# Side-chain changes at a nanobody interface with an N-acetylserotonin O-methyltransferase-like protein

This site on N-acetylserotonin O-methyltransferase-like protein isoform X2, from Apocrita, combines a charged helix, a hydrophobic patch and a strand with accessible backbone groups. A binder must cover nonpolar surface while compensating the polar groups it removes from water. All structures and binding changes described here come from a predictive model, and none is measured in the laboratory.

Target sequence: MLESTVQVLASGRTILASGSPRRQDIMRHLRINAEVVPSLYDEKLDRSKYKGHGEYVQDIAKYKVHEVYERLKGDLVPPSLIIGGDTMVTMGDVIYGKPRSEVEAFQMLSSLANKQHIVYTGVCLKTPKSELQFYEAAKVKFGDISEKQIREYIKTGIKQEATVFRV

Starting nanobody (VHH): EVQLVESGGGLVQPGGSLRLSCAASGGTISLPGAGWFRQAPGKEREFVAAIDLELFSLAYADSVKGRFTISADNSKNTAYLQMNSLKPEDTAVYYCAKRLLNVFVDWGQGTLVTVSS

Numbering is sequential along each chain and follows no antibody scheme. Each mutant is made from, and compared with, the baseline, meaning the best design so far.

## CDR2 at the strand and hydrophobic patch

Swapping L to Y at position 58 makes predicted binding much weaker. Binder L58 pairs its backbone with target K141 and G143 and rests against target F142 and I145. The mutant cannot be placed reliably on the target, possibly because a rigid ring does not fit the space that leucine occupies.

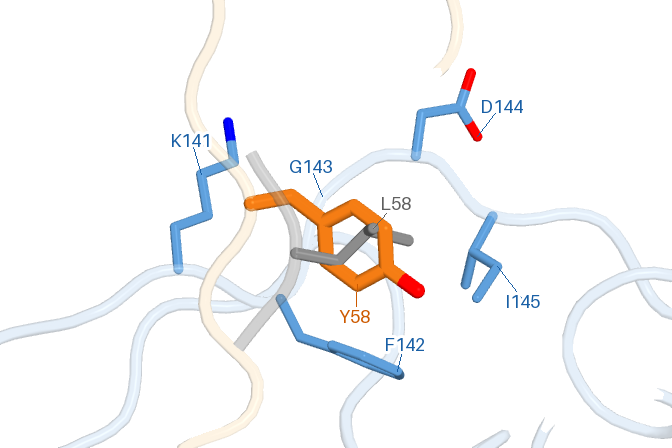
L to Y at position 58 is shown near target K141, F142, G143 and I145, with the old side chain gray, the new one orange and target residues blue. Only one of the repeated predictions is pictured each time, with dashes for its possible hydrogen bonds; the description keeps to bonds found in a majority of the models.

With F to A at position 56, the nanobody is expected to be a weaker binder. Binder F56 lies against target V89, M108, L109 and L112, while the mutant has no dependable modelled position. A methyl group is probably too small to cover this hydrophobic patch.

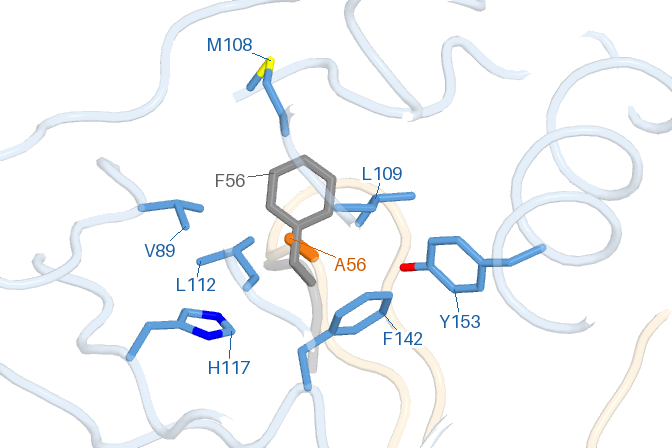
F to A at position 56 is shown with target V89, M108, L109 and L112.

## CDR3 and CDR1 at the charged helix

Changing L to Y at position 100, in CDR3, leaves predicted binding about the same, and leucine stays. L100 contacts target I26 and H29, whereas tyrosine keeps I26 and hydrogen bonds to target D25. Binder L101 gains packing, but the binder's N-terminus loses its contacts with target R28, so gains and losses may cancel.

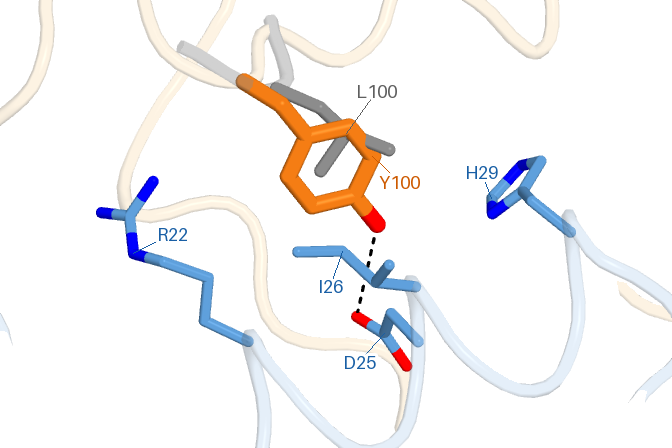
L to Y at position 100 is shown with target D25, I26 and H29.

With P to Y at position 32, in CDR1, the modelled interface improves. Proline only grazes target R22, whereas tyrosine lies against target P21 and R22 and hydrogen bonds to target D25. The longer side chain appears to bridge a gap, offering both a flat packing surface and a hydroxyl for the carboxylate. This mutant becomes the baseline.

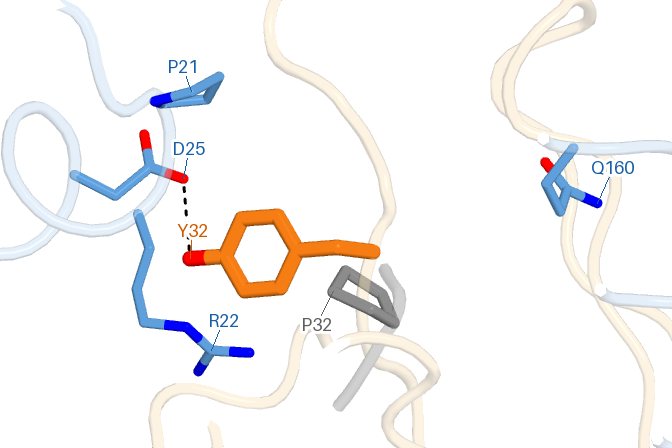
P to Y at position 32 is shown with target P21, R22 and D25.

## The CDR2 turn

Predicted binding is essentially unchanged by L to Y at position 53, and the swap is not kept. Leucine already contacts target Y153, T156 and Q160. Tyrosine retains these, reaches target G157 and hydrogen bonds to T156. The new bond may do little more than replace one with water.

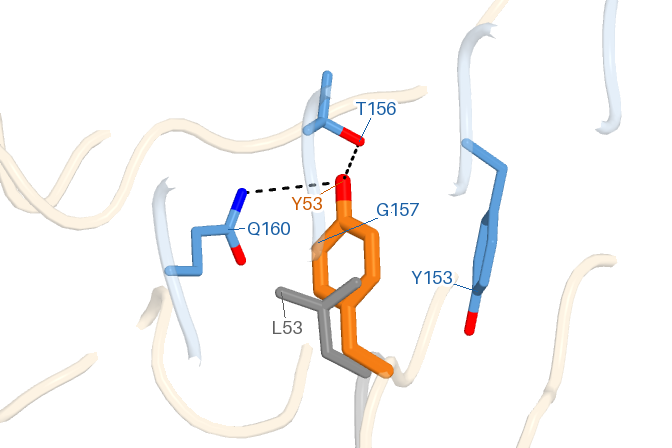
L to Y at position 53 is shown with target Y153, T156, G157 and Q160.

The modelled interface deteriorates on swapping L to R at position 55. Both residues contact target V119 and make a backbone hydrogen bond with target H117, but arginine loses leucine's packing against target R22. A positive charge is probably unwelcome beside that arginine and the neighbouring nonpolar surface.

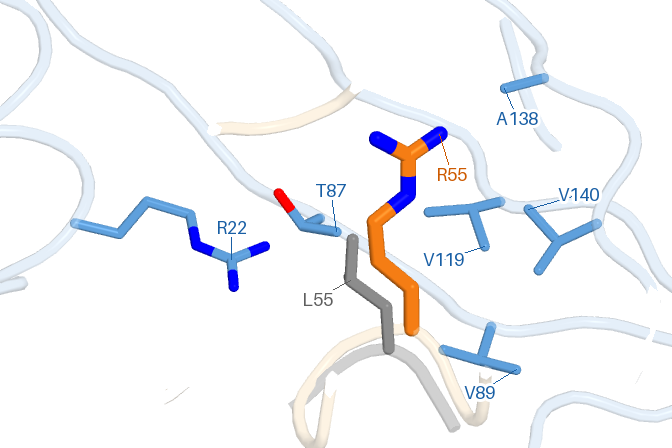
L to R at position 55 is shown with target R22, V89 and V119.

## Loops around the target helices

The mutant with I to T at position 29, in CDR1, is expected to bind about as well as the baseline, which stands. Isoleucine only brushes target D25 and R28, and threonine makes no lasting contact. This side chain seems peripheral to the interface.

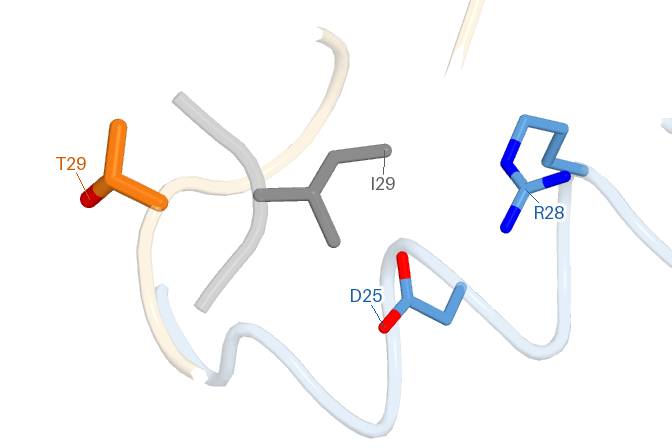
I to T at position 29 is shown with target D25 and R28.

Changing Y to F at position 32 weakens predicted binding. The ring still meets target P21, but the hydrogen bond to target D25 and the packing against target R22 disappear. Since the residues differ only by a hydroxyl, that group probably helps to seat the ring as well as bonding to the target.

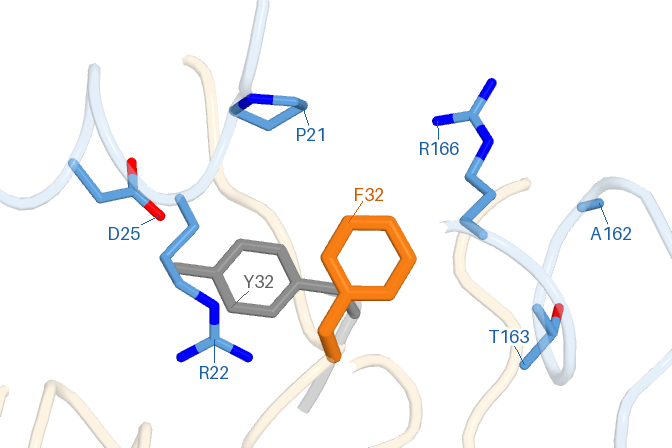
Y to F at position 32 is shown with target P21, R22 and D25.

The mutant carrying Y to R at position 32 is expected to be a weaker binder. Arginine gives up tyrosine's contacts with target P21, R22 and D25 for a salt bridge to target E161. That ion pair apparently cannot replace the fit against the helix.

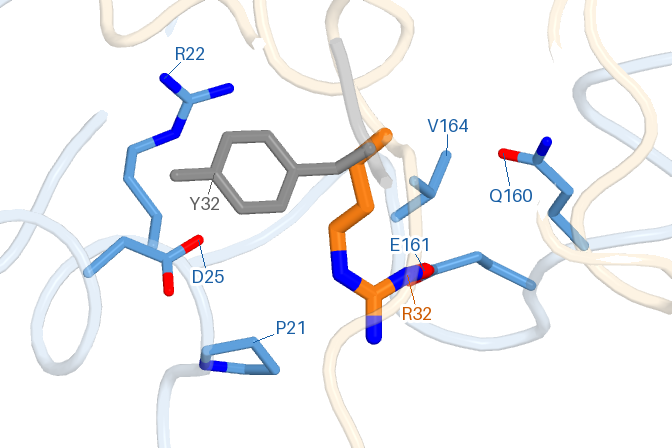
Y to R at position 32 is shown with target P21, R22, D25 and E161.

With R to Y at position 99, in CDR3, the modelled interface deteriorates. Arginine makes only marginal contact with target R22, and the mutant gains a backbone hydrogen bond there, so local contacts do not explain the result. The cost may lie elsewhere, as binder A72 and N74 lose target Q160 and binder L101 loses target R22.

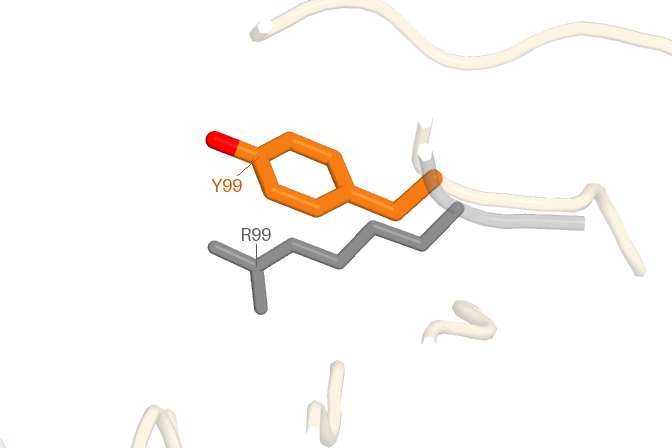
R to Y at position 99 is shown, with no target residue close enough to draw.

Swapping I to L at position 51, in CDR2, has little effect on predicted binding, and isoleucine is retained. I51 rests against target Y153, whereas leucine has no persistent partner, suggesting that this contact contributes little.

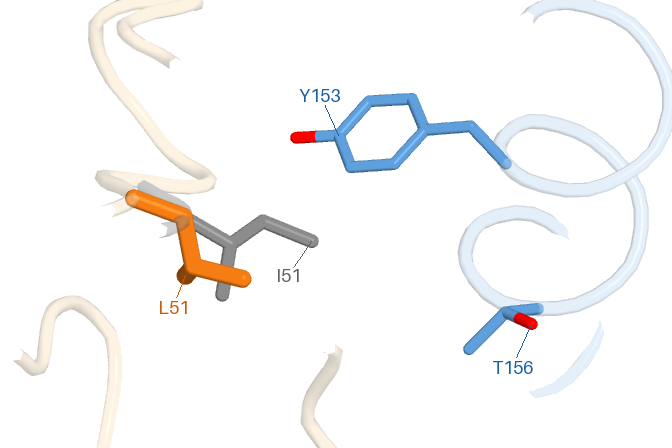
I to L at position 51 is shown with target Y153 and T156.

For Y to D at position 32, predicted binding is weaker. Aspartate forms a salt bridge with target R22 but lacks tyrosine's packing and its hydrogen bond to target D25. Binder L55 also loses contact with R22. A short carboxylate covers little surface and may be repelled by D25.

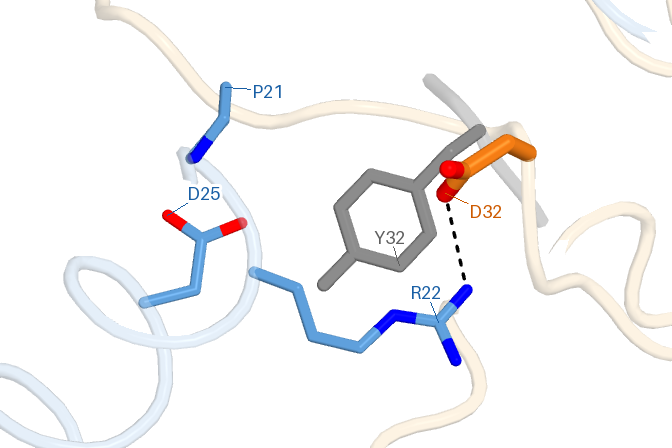
Y to D at position 32 is shown with target P21, R22 and D25.

## The CDR2 strand and the helix face

Changing S to G at position 57 makes predicted binding stronger. Both residues only skim target V140, K141 and F142. In the mutant, however, neighbouring binder L58 settles against target G143 and recovers the backbone hydrogen bond to K141 that was lost when Y32 was introduced. Glycine's small size and flexibility may let the strands pair more closely, outweighing packing lost at target Y153, T156 and Q160. G57 joins Y32 in the baseline.

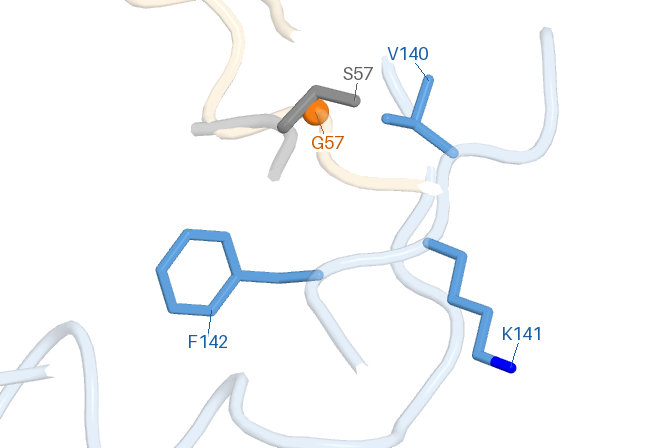
S to G at position 57 is shown with target V140, K141 and F142.

With F to P at position 56, the modelled interface deteriorates sharply. Proline keeps contact with target V89, L109 and L112 and exchanges target M108 for F142 and V164. The nanobody shifts, however, and binder L55 loses its backbone hydrogen bond with target H117. Proline's constrained backbone may distort the loop, and its small ring is probably a poor substitute for phenylalanine's.

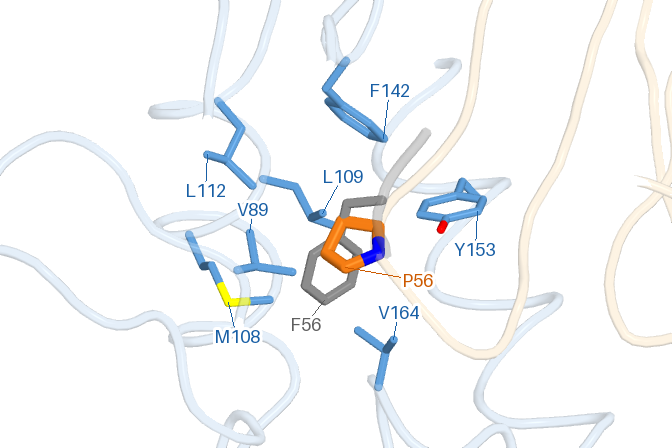
F to P at position 56 is shown with target V89, M108, L109, L112, F142 and V164.

Swapping D to G at position 106, in CDR3, is expected to give a weaker binder. Aspartate forms a salt bridge with target R28, while glycine has no stable contact. Binder L101 gains packing against target R22 and I26, apparently too little to offset the lost charge pairing.

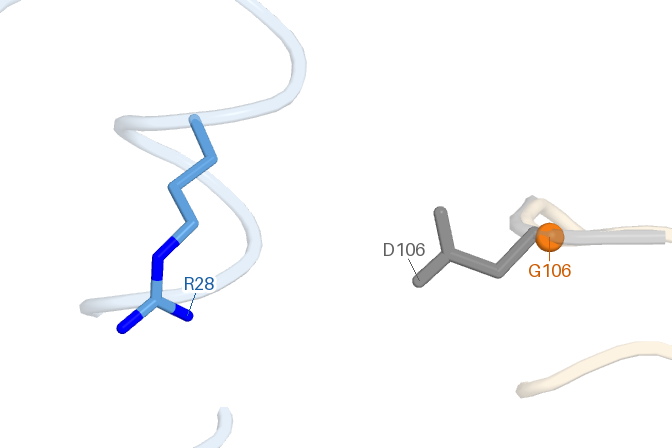
D to G at position 106 is shown with target R28.

On the baseline containing G57, Y to R at position 32 makes predicted binding much weaker. Tyrosine's contacts with target P21, R22 and D25 vanish, and arginine now scarcely reaches target E161. The absence of a compensating salt bridge may explain the larger penalty in this background.

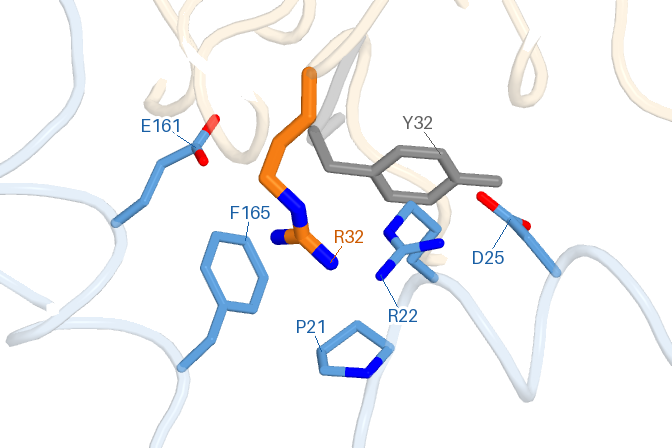
Y to R at position 32 is shown with target P21, R22, D25, E161 and F165.

The mutant with L to F at position 58 is expected to be a far weaker binder. Leucine supports backbone pairing with target K141 and G143 and contacts target F142 and I145, whereas phenylalanine yields no trustworthy complex. Together with the tyrosine mutant, this points to aromatic bulk as the likely obstacle, with or without a hydroxyl.

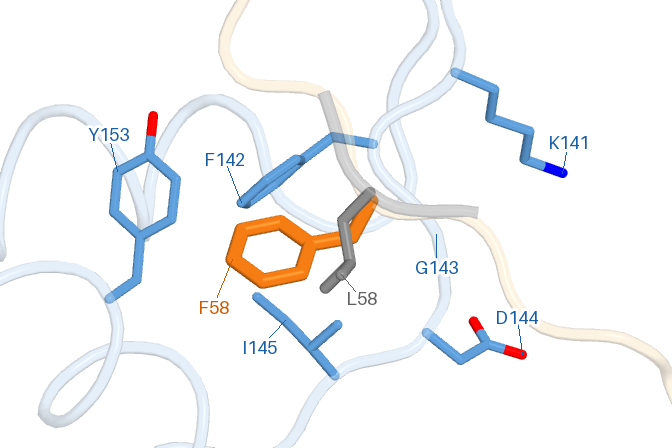
L to F at position 58 is shown with target K141, F142, G143 and I145.

## The whole interface

The best design carries P to Y at position 32 and S to G at position 57. Its predicted binding is much stronger than that of the starting nanobody, and its interface is modelled with confidence.

Final sequence: EVQLVESGGGLVQPGGSLRLSCAASGGTISLYGAGWFRQAPGKEREFVAAIDLELFGLAYADSVKGRFTISADNSKNTAYLQMNSLKPEDTAVYYCAKRLLNVFVDWGQGTLVTVSS

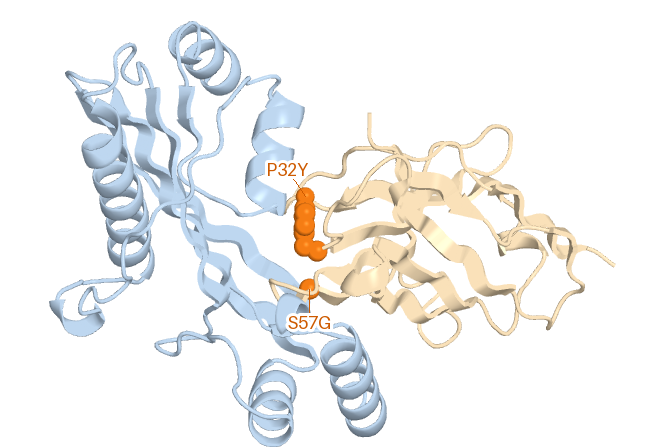
The final complex is shown with the target pale blue, the binder pale orange and the side chains that differ from the start as orange spheres.

At the target's charged helix, the predictions favor tyrosine at binder position 32, where its ring covers target P21 and R22 and its hydroxyl reaches target D25. They also favor an acidic side chain at 106, opposite target R28. In CDR2 they favor nonpolar leucine at 55, a large hydrophobic ring at 56, glycine at 57 and aliphatic leucine at 58, a run that covers the hydrophobic patch and pairs with the target backbone. The swaps tried at binder positions 29, 51, 53 and 100 make little predicted difference.

The predictions argue against phenylalanine or a charged residue at 32, arginine at 55, alanine or proline at 56, aromatic rings at 58, tyrosine at 99 and glycine at 106.